Researcher: The target is a pentapeptide repeat-containing protein from Bacteroidota: MPKPIIEDQRFLDVDYGAQPLPTGTYENCTFINCSFAGADLGGRHFADCVFEHCDLSLAKTVETAFRTVSFQHCKMLGLRFEDCNPFLLAVDFADCTLNFSTFYQVKLKQARFRQCQLEEVDFTDAQLPDAVFAACNLQRAVFENTVLKNADFRTAYAYRIDPEQNQIRKAKFSLSGVAGLLGKYGIVIE

The starting minibinder is: MEYKIKLNNGEVYTLTLSEALSKVKEAVSYDEYRELKAEFARKYYMGESKEELSKALSEVFNRVFQ

In silico complex, binder last:
């Protein structure tokens, strides 16, 4: 069954909760100021797409494909990236709010999070080698059994990462933030 | 953010969402745990008050640990 391919389109100011996005493959498309809040994105494939100033909070992502997709200035609360199609999954985020989203067992090489709110995000069992968390709020984000080799936390803040429960070889931390590796010990740092 | 969790026996705990869900995680399947987290995210997105969110967590605790 052929699925439609939609290429090189710009979608502006659409409420996809009220007007479901047609199933298909979207290539080199840009979504601007669109709402996908609570929308069913299941089975839609996005390649080389940009989402700008969109609300994707609570969208359903079962078998949704994101292949080289950029999210800029998006509200993305409670997304489950582990439900996405894992083949060539590649996403980056700038100026996004991803609070309560989950990346359980997700593999993202060289993932980039820039100026994001990542409170309560779950990275359990995720593989994030070379990830960059630039100026990100990681308050109460969960890192358990997470691969963070070469990850860059130098400008991230409020994280707690147990070095014994995570792979942090060559990960970078600022002196002001490195205390986030010591939280499990209950020590006082003044 | 911390939430008050009030048990039927009168005990009150003050926990973050992560702390509360960590306790629930051991008593339910991982899929159930993720569904509970998603429900909480929905309530938060919809602008429910801290008191309403605390009540929701308390109801979960009393159902799971009763």
């Amino acid at each position: 069954m052929p699925k439609p391919i939609i290429e090189d389109q710009r979608f502006l100011d659409v409420d996809y909760g009220a007007q479901p996005l047609p199933t298909g493959t979207y290539e080199n498309c840009t979504f601007i100021n669109c709402s996908f809040a609570g929308a069913d994105l299941g089975g839609r494939h996005f390649a080389d797409c940009v989402f700008e100033h969109c609300d994707l909070s609570l969208a359903k992502t079962v078998e949704t494909a994101f292949r080289t997709v950029s999210f800029q200035h998006c509200k993305m609360l409670g997304l489950r990236f582990e439900d996405c199609n894992p083949f060539l999954l590649a996403v980056d985020f700038a100026d996004c709010t991803l609070n309560f989203s989950t990346f359980y067992q997700v593999k993202l090489k060289q993932a980039r999070f820039r100026q994001c709110q990542l409170e309560e995000v779950d990275f359990t069992d995720a593989q994030l080698p070379d990830a960059v968390f630039a100026a990100c709020n990681l308050q109460r984000a969960v890192f358990e059994n997470t691969v963070l080799k070469n990850a860059d936390f130098r400008t991230a803040y409020a994280y707690r990462i147990d070095p014994e429960q995570n792979q942090i070889r060559k990960a970078k931390f600022s002196l002001s933030g490195v205390a986030g590796l010591l939280g499990k010990y209950g020590i006082v740092i003044e | 953010m911390e939430y008050k969790i009030k048990l039927n026996n009168g005990e009150v705990y003050t926990l973050t969402l992560s702390e509360a869900l960590s306790k629930v995680k051991e008593a339910v399947s991982y899929d159930e745990y993720r569904e509970l987290k998603a429900e909480f995210a929905r309530k938060y997105y919809m602008g429910e008050s801290k008191e309403e969110l605390s009540k929701a967590l308390s109801e979960v605790f009393n159902r799971v640990f009763q």

Modeller: All structures and binding outcomes here are computed predictions, not experimental measurements.

Researcher: If we introduce V28I, R42Y and M46S, should we expect the binder to improve? Of the original residues, only R42 has a steady contact, with target L58.

Modeller: No, expect a decline. The mutant has no reliable predicted placement on the target, so its contacts are unknown. Disturbed packing at target L58 is one possibility, but any of the three substitutions could be responsible.

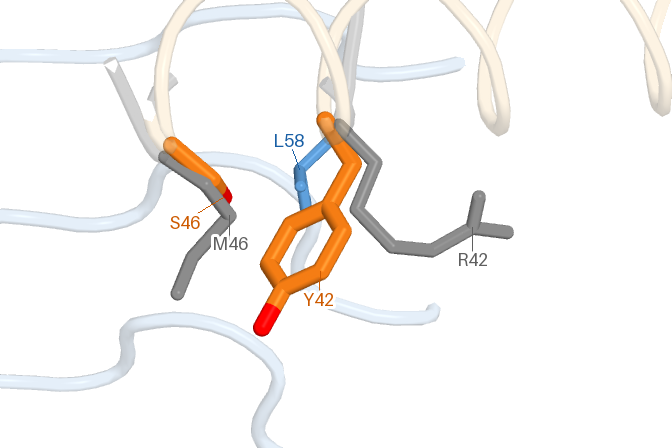
Binder R42Y and M46S with target L58; old side chains are gray, new ones orange and target residues blue. Only one of the repeated predictions is pictured each time, with dashes for its possible hydrogen bonds; some don't hold up in repeat predictions, and the text doesn't count them.

Researcher: Binder Y30 rests against target Y104. Is Y30V something I'd regret ordering, binding-wise?

Modeller: Probably; predicted binding is worse than for the starting design, and how the mutant sits is uncertain. Valine is shorter than tyrosine and less suited to a helix, so it may lose the aromatic contact or unsettle the binder's second helix.

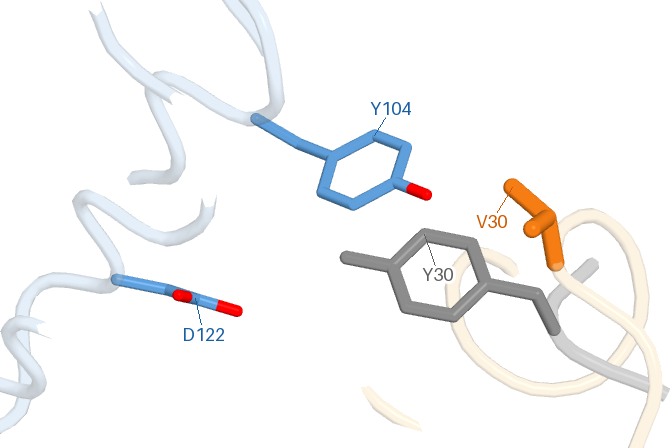
Binder Y30V with target Y104 and D122.

Researcher: In that helix, E35 forms a salt bridge with target R80, A41 touches target F100, and Y44 lies against target L77 and F100. Is binding preserved, improved or reduced following E35G, A41V and Y44E?

Modeller: Reduced, according to the prediction, with no dependable bound arrangement. Glutamate would bring charge to a hydrophobic patch, glycine removes a charge pair, and valine may crowd the interface. Their effects can't be separated.

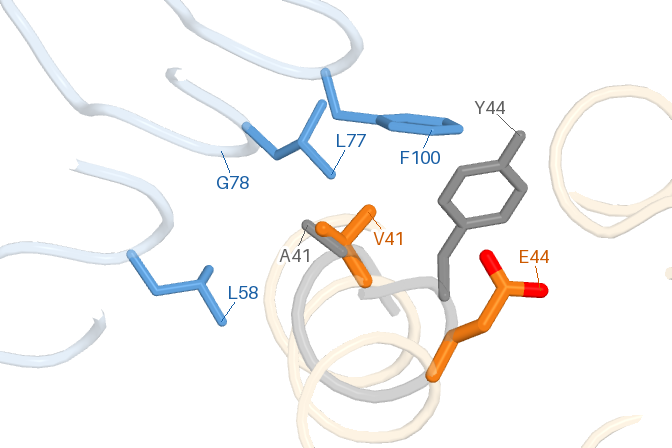
Binder A41V and Y44E with target L58, L77, G78 and F100.

Researcher: Binder Y30 contacts target Y104, and F40 grazes target F100. Binder Y45 hydrogen-bonds to target D55 and sits against S57, L58 and K75. So if I introduce Y30R, F40M and Y45H, does binding go down?

Modeller: Yes, it is predicted to drop. The new contacts are unclear. Three large aromatic side chains change together, which plausibly costs packing, and histidine may not reach target D55.

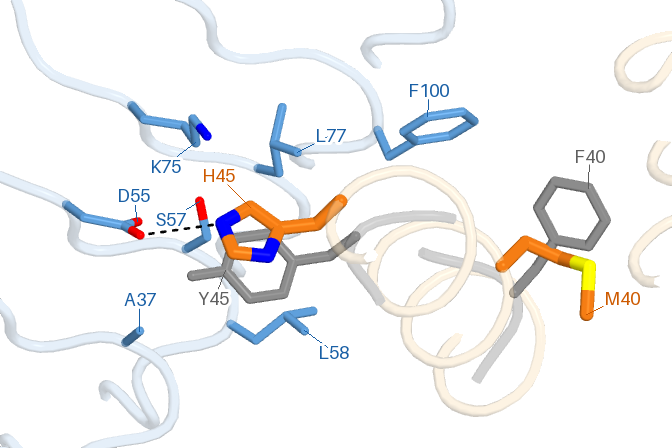
Binder Y45H and F40M with target D55, S57, L58, K75 and F100.

Researcher: Should we expect improvement from K25Y, Y30V and F40L? K25, in the binder's first helix, pairs with target E144, while Y30 meets target Y104 and F40 skims target F100.

Modeller: No, expect a decline. No trustworthy complex emerges. Y30V is already unfavorable alone, and losing lysine's salt bridge may contribute too.

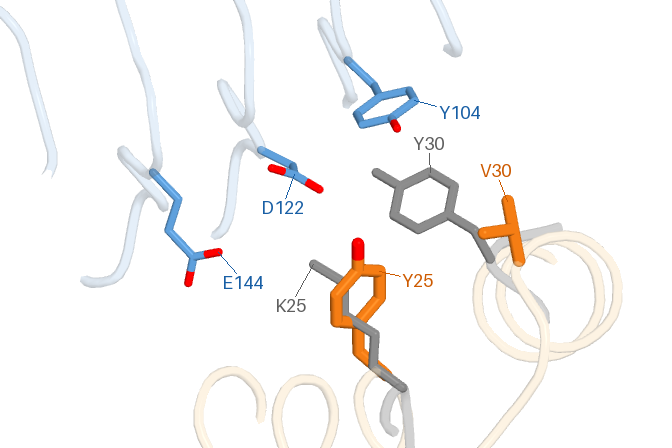
Binder Y30V and K25Y, overlaid on the earlier design's pose, with target Y104, D122 and E144.

Researcher: Would I regret ordering L17F, K25S and E35R? Binder L17 leans on target F100, and K25 and E35 form salt bridges with target E144 and R80, respectively.

Modeller: Probably; modelled binding gets worse, so the starting design stays. The mutant's position is unresolved, but neither salt bridge could survive, and the new arginine might repel target R80.

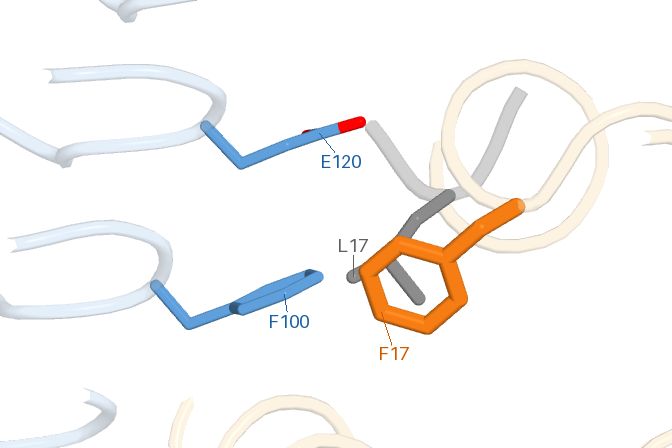
Binder L17F with target F100 and E120.

Researcher: Is binding preserved, improved or reduced following L21M, E26K and K37H? Binder L21 and E26, in the first helix, have no consistent partners. K37, in the second, hydrogen-bonds to the backbone of target E120.

Modeller: Greatly improved, in the prediction, making this the best design so far. H37 nestles against target G78, R80, F100 and T102, hydrogen-bonding to R80 and the F100 backbone. M21 also reaches target F100, while K26 just brushes target E144.

Elsewhere, binder S18 settles against target E120, K25 switches its salt bridge from target E144 to D122, and R34 and E35 lose theirs to target E82 and R80. Histidine's compact polar ring seems suited to both packing and hydrogen bonding here, though the gain belongs to all three substitutions together. All carry forward.

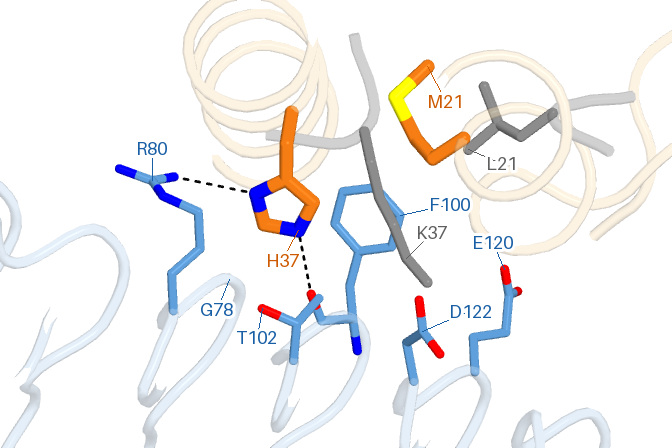
Binder K37H and L21M with target G78, R80, F100, T102, E120 and D122.

Researcher: So if I add T16N, R34H and A41N to that design, does binding go down? Binder T16, in a loop, touches target R140, while R34 lies along target R80 and A41 against target F100.

Modeller: Yes, predicted binding drops sharply, and the mutant can't be placed with confidence. Asparagine may be too large and polar beside target F100, although the other substitutions could matter as much.

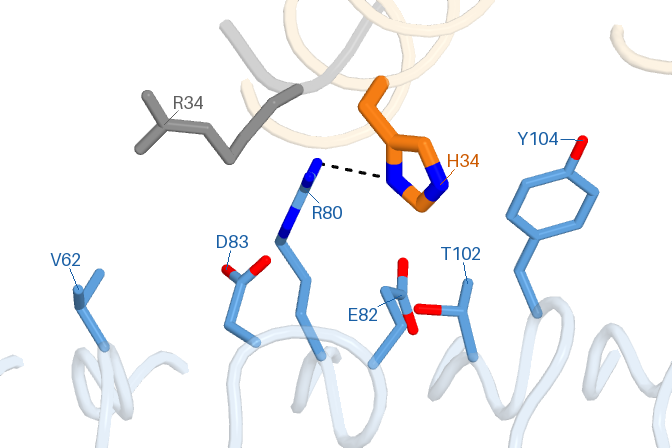
Binder R34H with target V62, R80, E82, D83, T102 and Y104.

Researcher: Binder S18 contacts target E120, K25 contacts target Y104 and D122, and H37 is lodged by target R80 and F100. If we introduce S18T, K25Y and H37L, should the binder improve?

Modeller: No, expect a steep decline. There is no reliable interface to inspect, but leucine can't supply histidine's side-chain hydrogen bonds, and tyrosine can't form a salt bridge. Either loss could contribute.

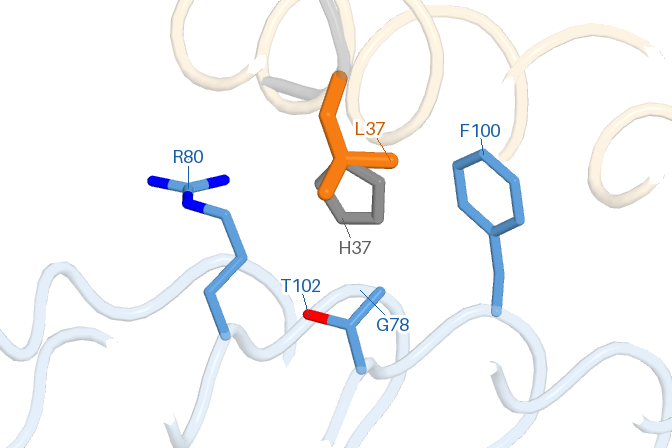
Binder H37L, overlaid on the earlier design's pose, with target G78, R80, F100 and T102.

Researcher: Is R34D alone something I'd regret ordering? The binder's arginine currently lies against target R80.

Modeller: Probably; predicted binding gets much worse, with no well-defined docking. An acid beside target R80 sounds attractive, but target E82 and D83 are also nearby. Aspartate may be repelled by them, and it is both shorter than arginine and a poorer helix former.

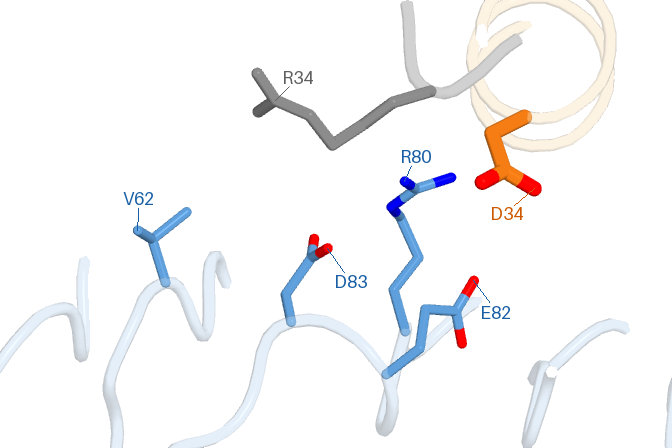
Binder R34D with target V62, R80, E82 and D83.

Researcher: Binder H37 fits against target G78, R80, F100 and T102. Does H37R preserve, improve or reduce binding?

Modeller: It reduces predicted binding. Arginine hydrogen-bonds to the target backbone at F100 and E120 but lacks histidine's packing. Binder S18 and M21 lose their packing against target E120 and F100, and K25 returns from target D122 to E144. Binder R34 regains its bridge to target E82, and L17 meets target E120. This partly resembles the arrangement with lysine at 37, suggesting that long cationic side chains fit less snugly. Histidine stays.

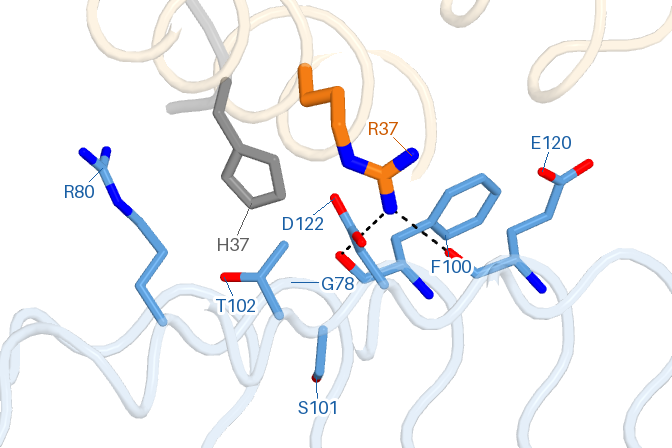
Binder H37R with target G78, R80, F100, T102 and E120.

Researcher: So if I introduce M1A, K26N and A41L, does binding go down? Binder M1 grazes target E120 and R140, K26 brushes target E144, and A41 sits against target F100.

Modeller: Yes, a large drop is predicted, leaving the bound geometry uncertain. Since the other two residues make only marginal contacts, crowding by leucine at 41 is a reasonable suspect, though it isn't tested alone.

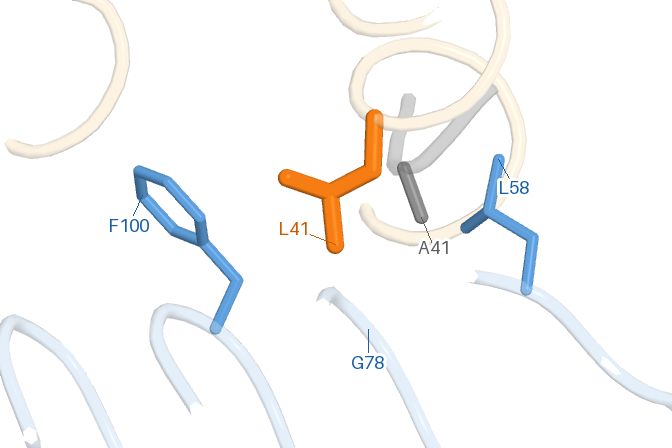
Binder A41L with target L58, G78 and F100.

Researcher: S18, in the binder's first helix, rests on target E120 and hydrogen-bonds to it through the binder's backbone. Should we expect improvement from S18A?

Modeller: Yes, a large improvement is expected, and this becomes the best design so far. Alanine keeps both interactions, and binder Y44 gains packing against target F100. The serine hydroxyl appears dispensable, and alanine may steady the helix while being easier to bury. The contacts alone don't explain so large a gain.

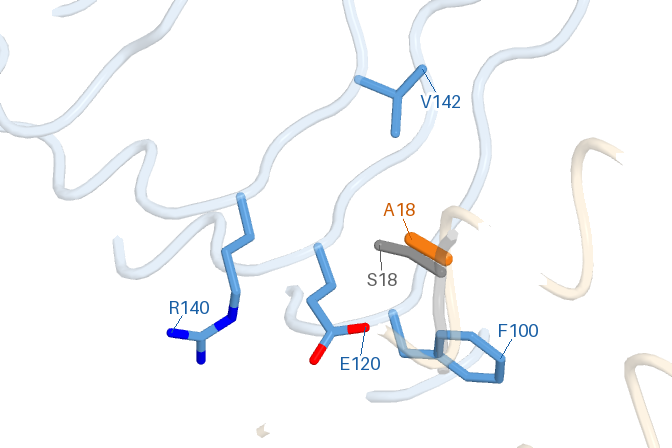
Binder S18A with target F100, E120, R140 and V142.

Researcher: Would I regret ordering K25M, R34Y and A41I on top of that? Binder K25 touches target Y104 and bridges to D122. R34 now bridges to target D83 while lying close to like-charged R80, and binder A41 meets target F100.

Modeller: Probably; computed binding is far worse, and no convincing placement appears. Removing two salt bridges while adding branched bulk beside target F100 could account for it.

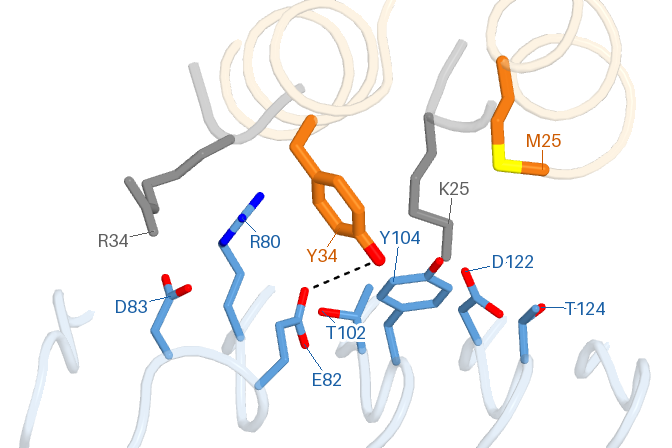
Binder R34Y and K25M with target R80, E82, D83, Y104 and D122.

Researcher: Y33, in the binder's second helix, makes only glancing contact with target E82 and T102. Is binding preserved, improved or reduced following Y33F?

Modeller: Preserved, as far as the prediction can tell. Phenylalanine still skims target E82, and binder Y30 gains contact with target D83. The hydroxyl seems to matter little, and the best design so far keeps Y33.

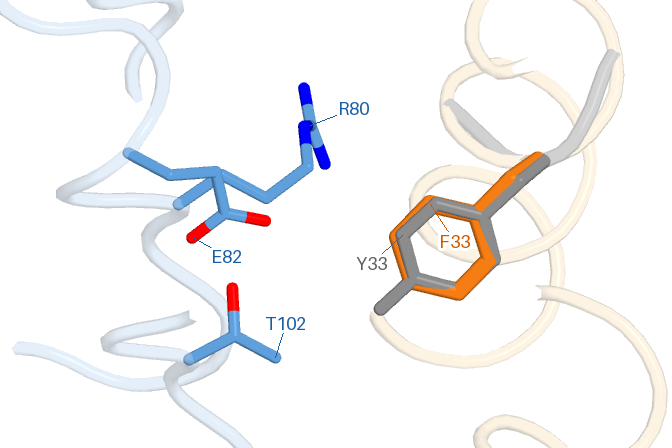
Binder Y33F with target R80, E82 and T102.

Researcher: So if I introduce T14H, T16S and Y33F together, does binding go down? Binder T14, on a strand, has no steady partner, T16 rests against target R140, and Y33 grazes target E82 and T102.

Modeller: No, predicted binding goes up, and all three substitutions are kept. S16 stays against target R140 and adds a hydrogen bond to target E120. H14 makes no lasting contact, F33 brushes target E82, and Y30 again picks up target D83. As Y33F is neutral alone, the new hydrogen bond is a plausible explanation, but an effect of T14H can't be excluded.

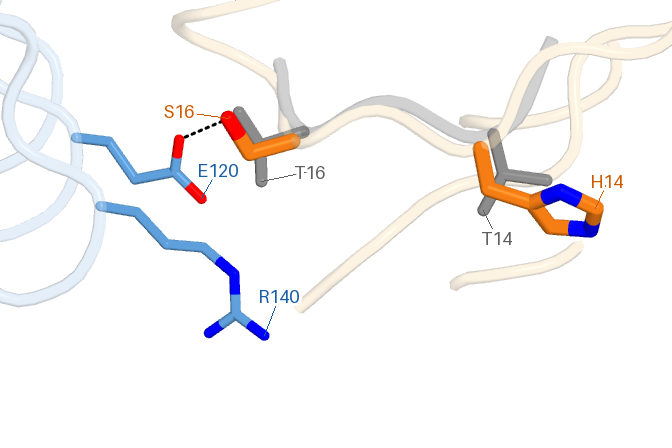
Binder T16S and T14H with target E120 and R140.

Researcher: If we introduce E2K, K25Q and Y45G, should the binder improve? Its E2 lightly touches target R140, K25 engages target Y104 and D122, and Y45 hydrogen-bonds to target D55 while covering S57, L58 and K75.

Modeller: No, expect a major decline, so none is kept. The complex is too uncertain to assign contacts. Glycine removes the whole tyrosine side chain and may loosen the helix, while glutamine lacks the charge to pair with target D122.

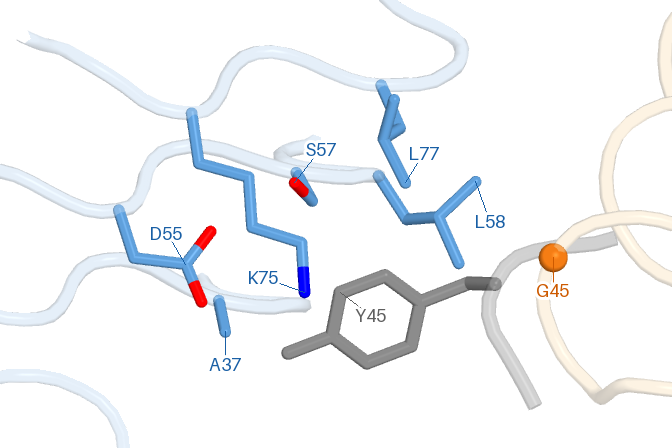
Binder Y45G with target A37, D55, S57, L58, K75 and L77.

Researcher: Which design is best overall?

Modeller: The one carrying T14H, T16S, S18A, L21M, E26K, Y33F and K37H. It has a confidently modelled interface and is predicted to bind far better than the start: MEYKIKLNNGEVYHLSLAEAMSKVKKAVSYDEFRELHAEFARKYYMGESKEELSKALSEVFNRVFQ

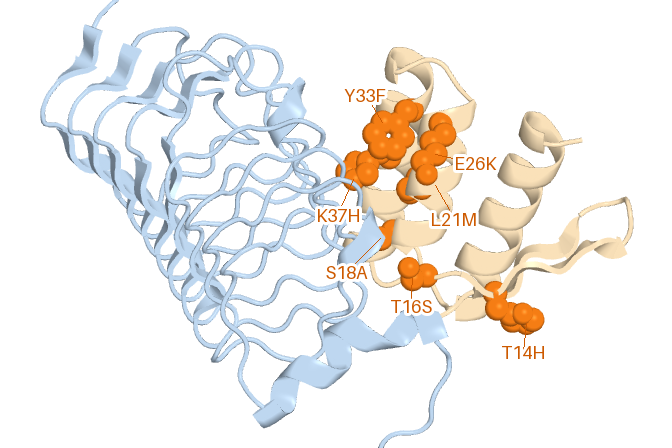
The final complex, with the target pale blue, the binder pale orange and side chains that differ from the start as orange spheres.

Researcher: What does this target want from a binder?

Modeller: The predictions favor hydrophobic packing around target F100, supplied by binder L17, M21, F40, A41 and Y44. Beside it, they favor histidine at 37, which both packs and hydrogen-bonds. Near target E120, they prefer small residues: alanine at 18 and, less certainly, serine at 16.

The favored design also offers positive side chains to the target's acids, with binder K25, K26 and R34 pairing with target D122, E144 and D83, respectively. Its tyrosines combine packing with hydrogen bonds: Y30 to target E82 and D83, Y44 to target N99, and Y45 to target D55.

Predictions for single substitutions argue against valine at 30, aspartate at 34 and arginine at 37. Enlarging binder A41 or replacing K25 or Y45 also looks risky, though that evidence comes only from mutants with several substitutions.